Nanobody mutations at the helical face of Gp50

The nanobody covered a mostly helical surface of Gp50, formed by stretches near both ends of the target sequence and a short C-terminal loop. This surface mixed aromatic rings and small alanine side chains with charged residues, including an acidic cluster at the C-terminus. All structures and binding effects described here came from computation rather than measurement.

Target sequence: MNYQGNEKMRKDAADISNELYELWQKVKRFEREYSFNSKNLTDRLAGRLIGTMEPKLAELNKFMADVDYQFED

Starting nanobody (VHH): QVQLVESGGGLVQAEGSLRLSCLVSGDTIEGKRIGWYRQAPGKQREFVARIKRDGGLNYADSVRGRFTISKDNSKKTLYLQMGSLQPEDTAVYYCRLVSKYVYWGQGTQVTVSS

Residues were numbered sequentially along each chain, not by an antibody scheme. At the start, binder Arg33 in CDR1, Arg50 in CDR2 and Arg96 in CDR3 faced the acidic region around target Asp68 and Asp73. Much of CDR3 lay along the helices, while the binder's framework residues Tyr37, Arg45 and Trp104 covered the area around target Ala14, Asn18 and Tyr21. Each mutant was made from the best design so far and compared with it.

The first mutant, R96Y/Y101K/Y103R, was a poorer predicted binder than the starting design. Binder Arg96 had formed a salt bridge with target Asp68, which tyrosine could not reproduce. Binder Tyr101 and Tyr103 had rested on target Trp24 and Tyr21, respectively, and both became flexible cations. The mutant could not be placed reliably on the target, so its new contacts were unknown.

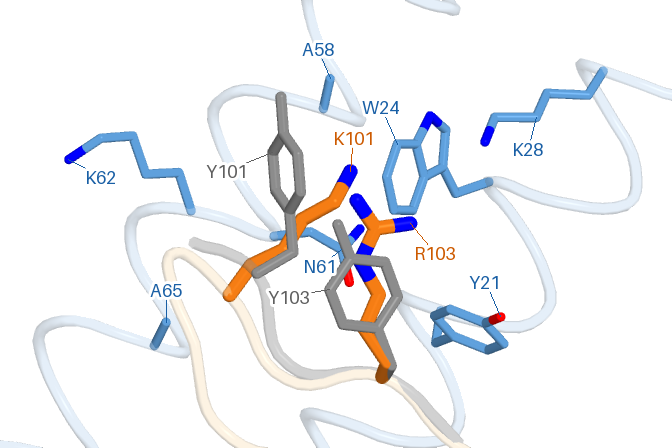
Y101K and Y103R overlaid on the earlier pose near target Tyr21, Trp24 and Lys62, with old side chains gray, new ones orange and target residues blue. Here and below, any dashes link polar atoms that lie close in one sampled model; the discussion ignores those that don't recur across predictions.

With R33T, S99N and Y101W, predicted affinity decreased. Binder Arg33 had paired with target Asp68 and Asp73, and threonine had neither its reach nor its charge. Binder Ser99 had only grazed the surface, while Tyr101 had packed against target Trp24, Ala58, Asn61 and Lys62. No dependable complex emerged to show which change mattered.

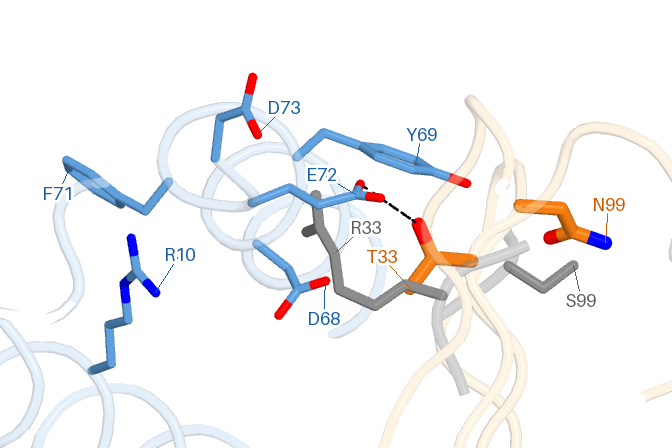
R33T and S99N beside target Asp68, Tyr69 and Asp73.

R33H, R50H and V98W were together predicted to weaken binding. Both binder arginines had made salt bridges to target Asp73, a role unlikely for the shorter, mostly neutral histidine. Binder Val98 had sat against target Ala65, Asp68 and Tyr69, where tryptophan may have been too bulky, although the mutant's position was uncertain.

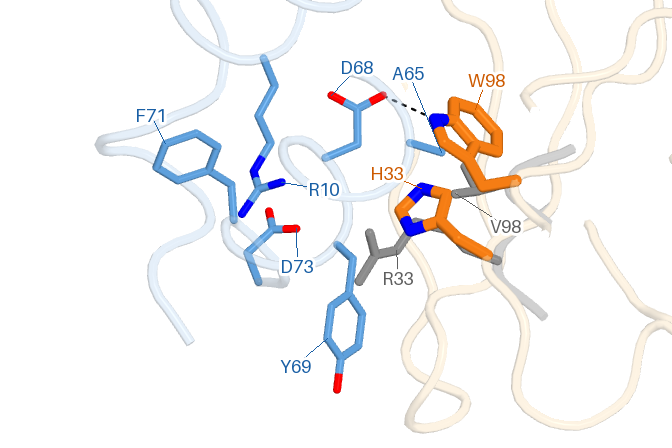
R33H and V98W with target Ala65, Asp68, Tyr69 and Asp73.

The predicted effect of R33Y, S99M and V102R was negative. Binder Val102 had made nonpolar contact with target Met64 and Ala65, a patch that seemed ill suited to a long, charged arginine. The mutant also gave up the salt bridges of binder Arg33 and enlarged the peripheral Ser99. Its own interface remained unresolved.

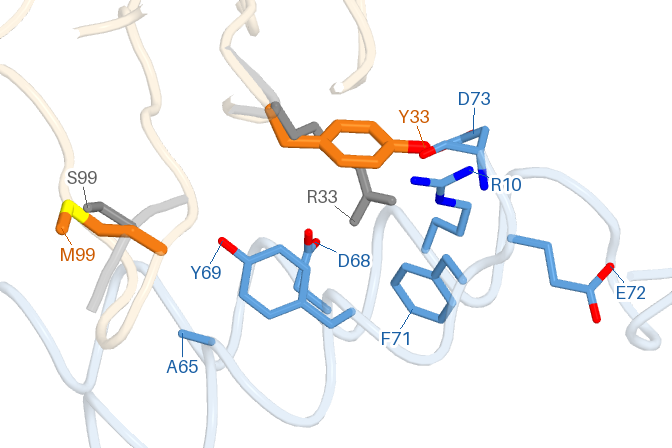
R33Y and S99M overlaid on the earlier pose near target Ala65, Asp68 and Tyr69.

A mutant carrying R33V, R53I and Y101F was predicted to bind more weakly. Binder Arg53 in CDR2 had leaned on target Tyr69, and replacing it along with Arg33 removed positive charge near the target's acidic end. Phenylalanine kept the ring at binder position 101 but lacked the hydroxyl. Without a trustworthy model of the complex, the charge loss was only a possible explanation.

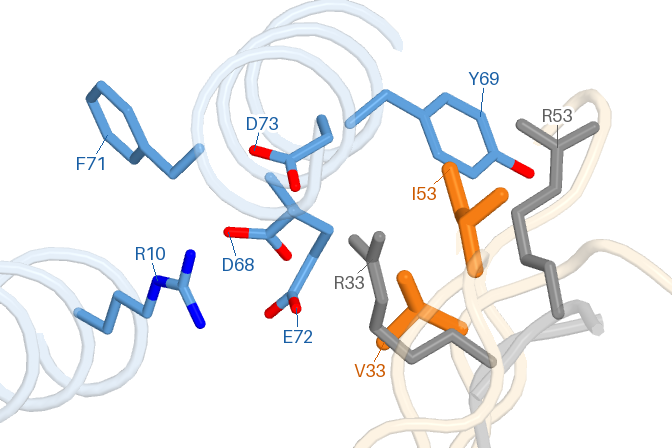
R33V and R53I near target Asp68, Tyr69 and Glu72.

Pairing R33N with Y101V decreased predicted affinity. Asparagine could not preserve the ionic contacts of binder Arg33, and valine offered less surface than the ring that had lain between target Trp24 and Lys62. The mutant had no clear binding orientation, and neither mutation could be blamed alone.

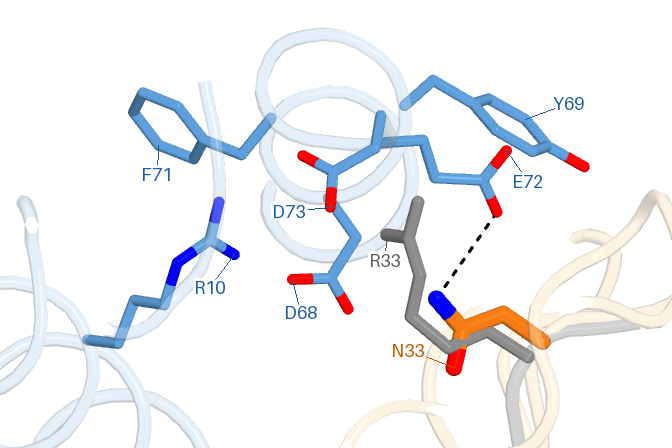
R33N with target Asp68, Phe71 and Asp73.

N58P, R96N and Y101W gave a poorer predicted binder. Binder Asn58 in CDR2 had only brushed target Asp73, but proline could have strained the local backbone. The salt bridge from binder Arg96 to target Asp68 was again removed, and the ring at binder position 101 grew. Where the new side chains settled could not be established.

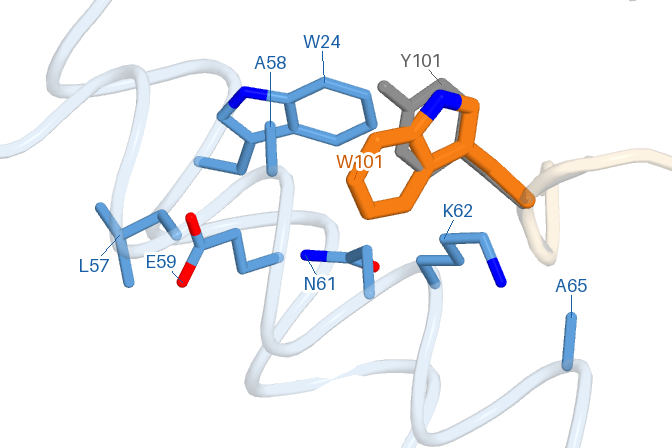
Y101W overlaid on the earlier pose among target Trp24, Ala58, Asn61 and Lys62.

For R53W, V98K and K100Q, the predicted effect was negative. Binder Arg53 and Val98 had both touched target Tyr69, whereas binder Lys100 had made only glancing contact with target Lys62 and Ala65. The mutant's geometry was unreliable, but lysine may have been a poor substitute for compact valine even with target Asp68 nearby.

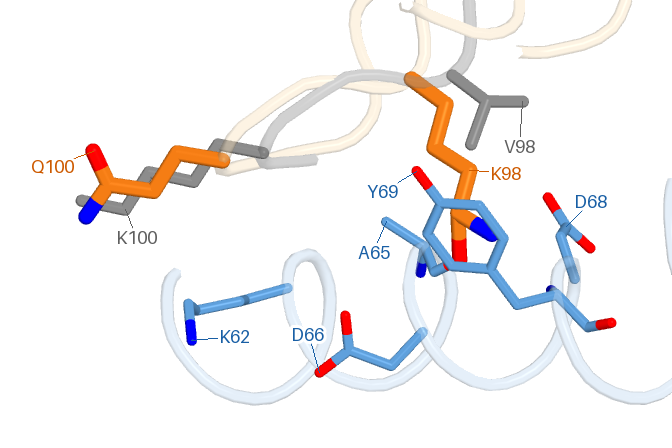
V98K and K100Q beside target Lys62, Ala65, Asp68 and Tyr69.

The combination of R50W, K52D and R96Q was predicted to weaken binding. It removed the salt bridges from binder Arg50 to target Asp73 and from binder Arg96 to target Asp68. It also put an acid at binder position 52, which had touched target Asp73. Charge repulsion was plausible, though no convincing bound structure supported it.

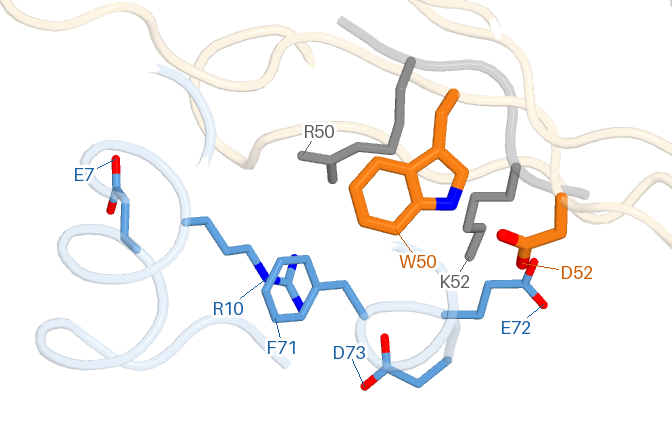
R50W and K52D near target Arg10, Glu72 and Asp73.

Predicted affinity decreased with R33N, V98Y and Y101W. Besides removing the charge of binder Arg33, this mutant enlarged two CDR3 side chains that already lay against the target helix running from Ala58 to Tyr69. Crowding may have contributed, but the new contacts could not be assigned.

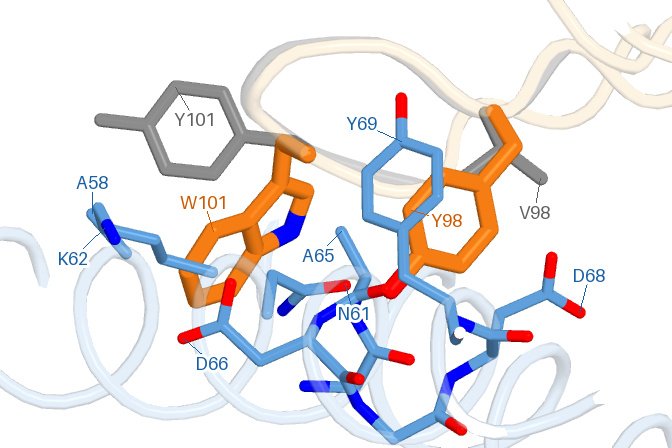
V98Y and Y101W overlaid on the earlier pose along target Asn61, Lys62, Ala65 and Tyr69.

The R33K/V98Q/Y101T mutant was predicted to bind more weakly. Lysine retained a positive charge at binder position 33, but polar side chains replaced the valine on target Ala65 and the ring on target Trp24. Keeping that charge was apparently not enough, although the uncertain complex allowed no firmer reading.

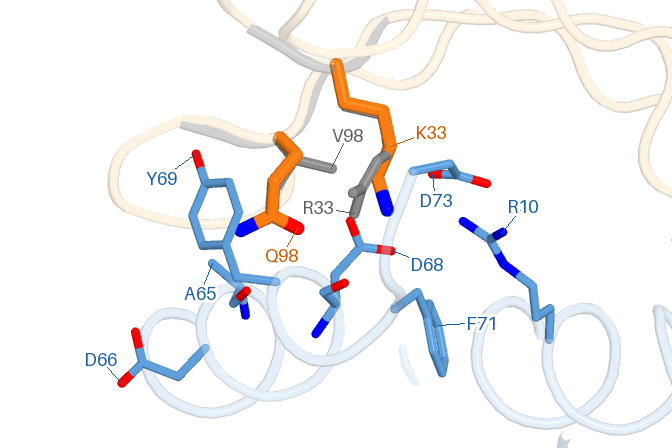
R33K and V98Q overlaid on the earlier pose near target Ala65, Asp68 and Asp73.

R53F, R96K and V98W had a negative predicted effect. Aromatic rings replaced binder Arg53 and Val98 beside target Tyr69, yet no well-defined interface resulted. Lysine kept the charge of binder Arg96 but lacked its broad guanidinium group, which may have mattered for engaging target Asp68.

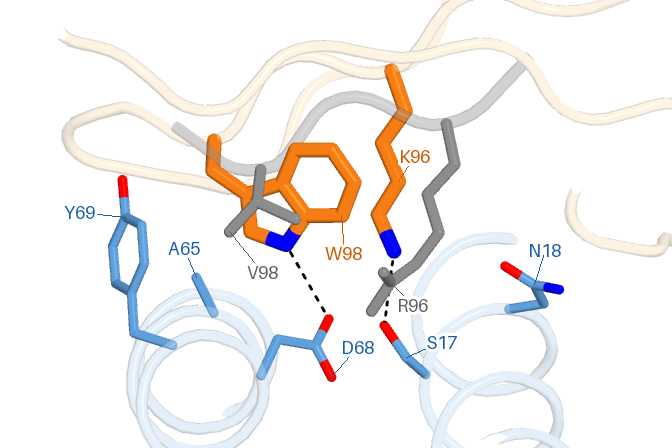
R96K and V98W with target Ser17, Ala65, Asp68 and Tyr69.

Y101N and Y103W left predicted affinity about unchanged, and the starting design remained the best design so far. Binder Asn101 lost the tyrosine's packing against target Trp24 and Ala58 but hydrogen-bonded to target Asn61 and the backbone of Lys62. Binder Trp103 rested on target Trp24, whereas its predecessor had touched target Tyr21, and the backbone of binder Val102 gained a hydrogen bond to target Asn61. The gains and losses appeared to balance.

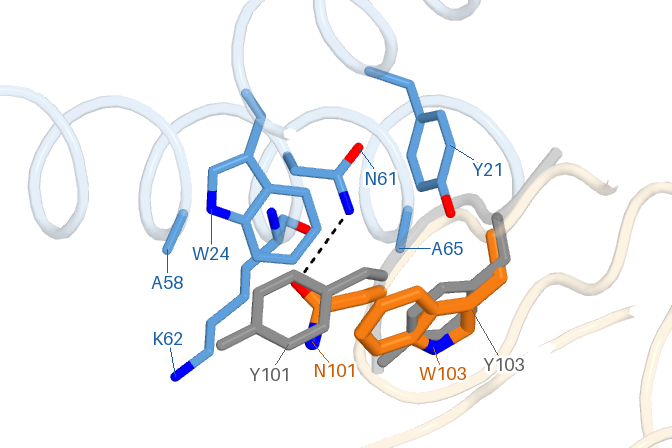
Y101N and Y103W among target Tyr21, Trp24, Asn61 and Lys62.

S99G and V102A increased predicted affinity, and both were carried forward. Binder Ala102 kept the valine's contact with target Met64 and Ala65 and added a backbone-to-backbone hydrogen bond with target Asn61, perhaps because a smaller side chain let the loop approach the helix. Binder Gly99, like serine, scarcely met the target. Elsewhere, binder Gln44 gained hydrogen bonds to target Asp12 and Asp15, and the backbone of binder Arg33 bonded to target Tyr69. Binder Arg33 and Arg50 also no longer sat close to the like-charged target Arg10.

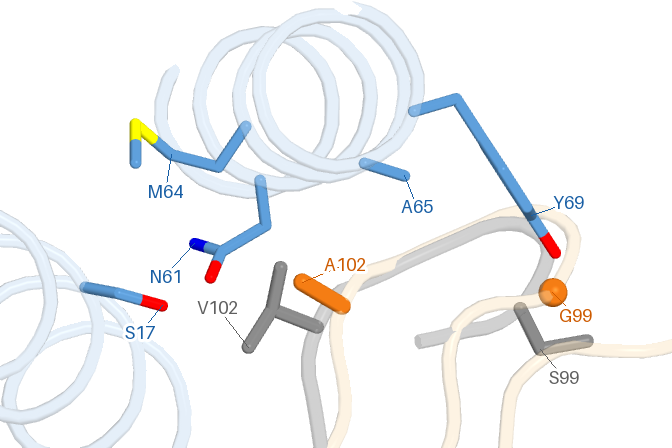
S99G and V102A beside target Asn61, Met64, Ala65 and Tyr69.

Adding R53N, R96Q and Y103R to that design gave a far poorer predicted binder. Binder Arg96 had linked target Ser17 and Asp68, binder Tyr103 had lain against target Tyr21 and Trp24, and binder Arg53 had touched target Tyr69. Disturbing these separate areas at once may have explained the large drop, but the mutant could not be positioned with confidence.

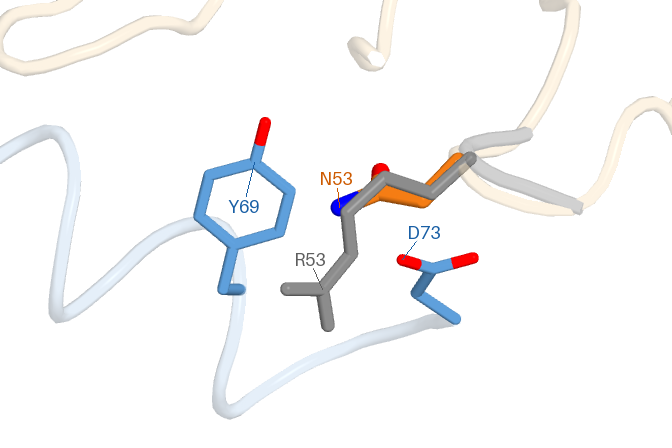
R53N overlaid on the earlier pose near target Tyr69 and Asp73.

R33L, K100E and A102G were predicted to strengthen binding, and this mutant became the best design so far. Binder Leu33 gave up the arginine's salt bridge to target Asp68 but still packed against target Asp68, Tyr69 and Glu72. Arginine was therefore dispensable here, despite the earlier losses in mutants that replaced it. Binder Glu100 formed a salt bridge with target Lys62, which the like-charged lysine had hardly touched. Binder Gly102 lost the alanine's packing but kept a backbone hydrogen bond to target Asn61.

In the same mutant, binder Lys52 and Arg53 gained salt bridges to target Asp73 and Glu72, respectively, and binder Arg50 bonded to the backbone of target Glu72. Binder Glu46 was no longer close to target Glu7, while binder Tyr101 lost contact with target Asn61. No single mutation could be given the credit.

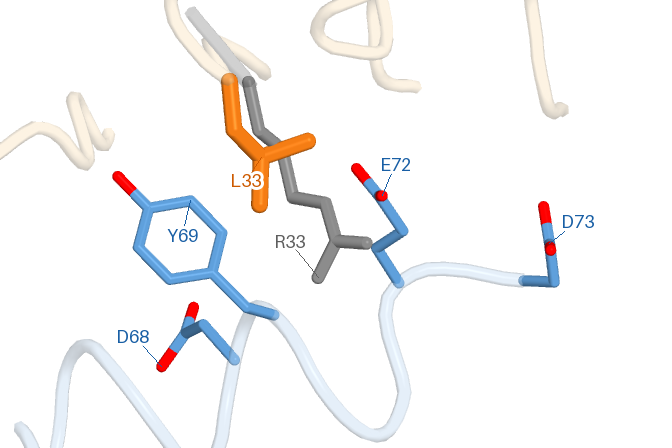
R33L with target Asp68, Tyr69, Glu72 and Asp73.

With L33A, R96K and Y103L, predicted affinity decreased sharply. Alanine trimmed the binder leucine that had lain on target Asp68, Tyr69 and Glu72, and binder position 103 lost the ring that had met target Tyr21 and Trp24. Lysine may also have been unable to span target Ser17 and Asp68 as binder Arg96 had. No reliable arrangement was available to check these inferences.

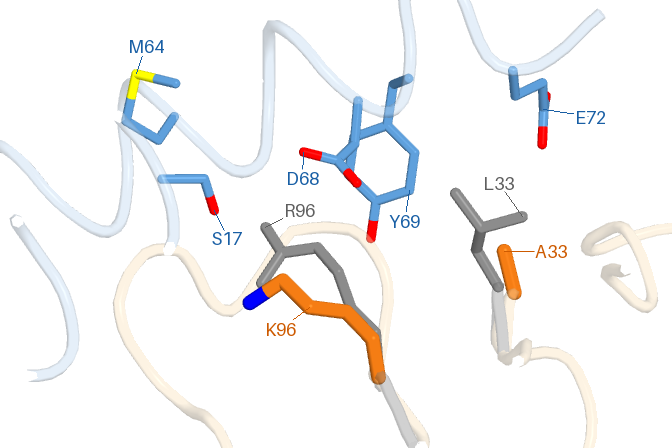
L33A and R96K overlaid on the earlier pose near target Ser17, Asp68, Tyr69 and Glu72.

The E100Q/G102D mutant was predicted to bind far more weakly. Glutamine kept the shape of binder Glu100 but not the charge that had paired with target Lys62. Aspartate put a carboxylate where binder Gly102 had bonded to target Asn61, near the nonpolar target Met64 and Ala65. Either change could have been costly, and the resulting contacts were undetermined.

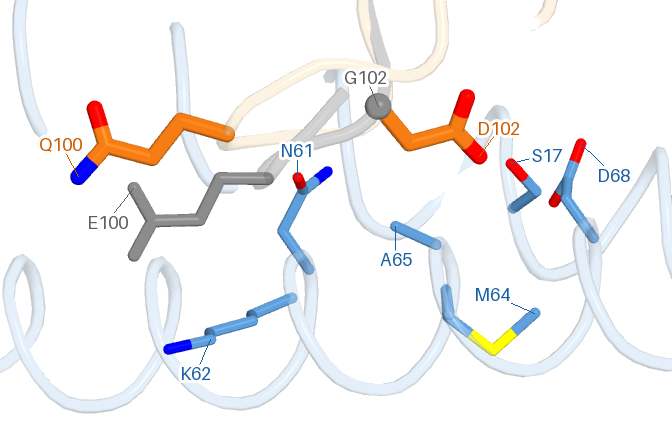
E100Q and G102D overlaid on the earlier pose beside target Asn61, Lys62, Met64 and Ala65.

The predicted effect of L57I, N58E and G99S was positive, and all three were kept. Binder Glu58 exchanged the asparagine's hydrogen bond to the backbone of target Glu72 for a salt bridge with target Arg10. Binder position 57 had no persistent target contact before or after, and the restored Ser99 made the same backbone hydrogen bond to target Tyr69 as glycine had. Binder Phe47 gained packing against target Arg10, binder Arg53 against target Glu72, and binder Arg50 bonded to the backbone of target Phe71. The new charge pair was a plausible contributor but was not tested alone.

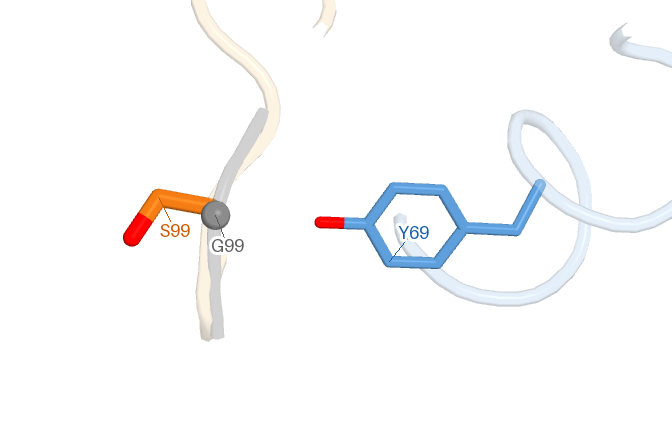
G99S next to target Tyr69.

That mutant was the best design overall and a far better predicted binder than the start, with a confidently modelled interface. Its net mutations were R33L, L57I, N58E, K100E and V102G.

Final sequence: QVQLVESGGGLVQAEGSLRLSCLVSGDTIEGKLIGWYRQAPGKQREFVARIKRDGGIEYADSVRGRFTISKDNSKKTLYLQMGSLQPEDTAVYYCRLVSEYGYWGQGTQVTVSS

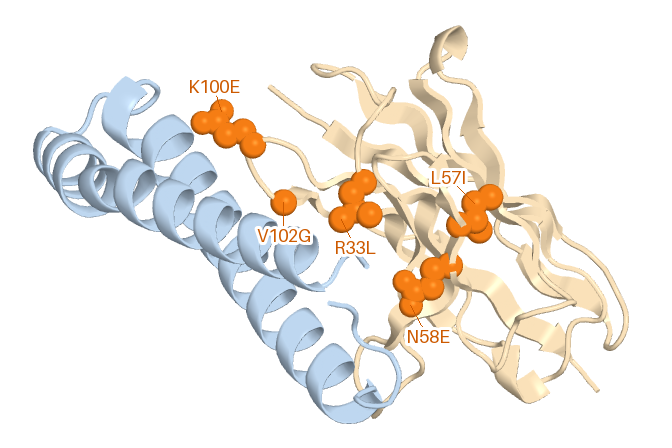
The whole final complex, with the target pale blue, the binder pale orange and side chains that differ from the start as orange spheres.

Overall, the predictions favored a binder that kept Arg96 between target Ser17 and Asp68 and a compact Val98 against target Ala65, Asp68 and Tyr69. Every mutant that altered either fared worse, though always with other mutations present. Binder Tyr101, Tyr103 and Trp104 supplied aromatic packing around target Trp24 and Tyr21, with asparagine at binder position 101 tolerated alongside Trp103. The binder's framework residues Tyr37 and Gln44 through Phe47 covered the target helix from Arg10 to Asn18.

The favored charges were local: acids at binder positions 58 and 100 faced target Arg10 and Lys62, while binder Arg50, Lys52 and Arg53 stayed beside the acidic tail. Elsewhere on the binder, the predictions favored leucine for packing at 33, serine or glycine at 99, and alanine or glycine at 102. On the evidence of these combined mutations, the changes to avoid were replacing Arg96, even with lysine, putting bulky or polar residues at 98, adding charge at 102, removing the ring at 103, and stripping the basic residues from CDR2.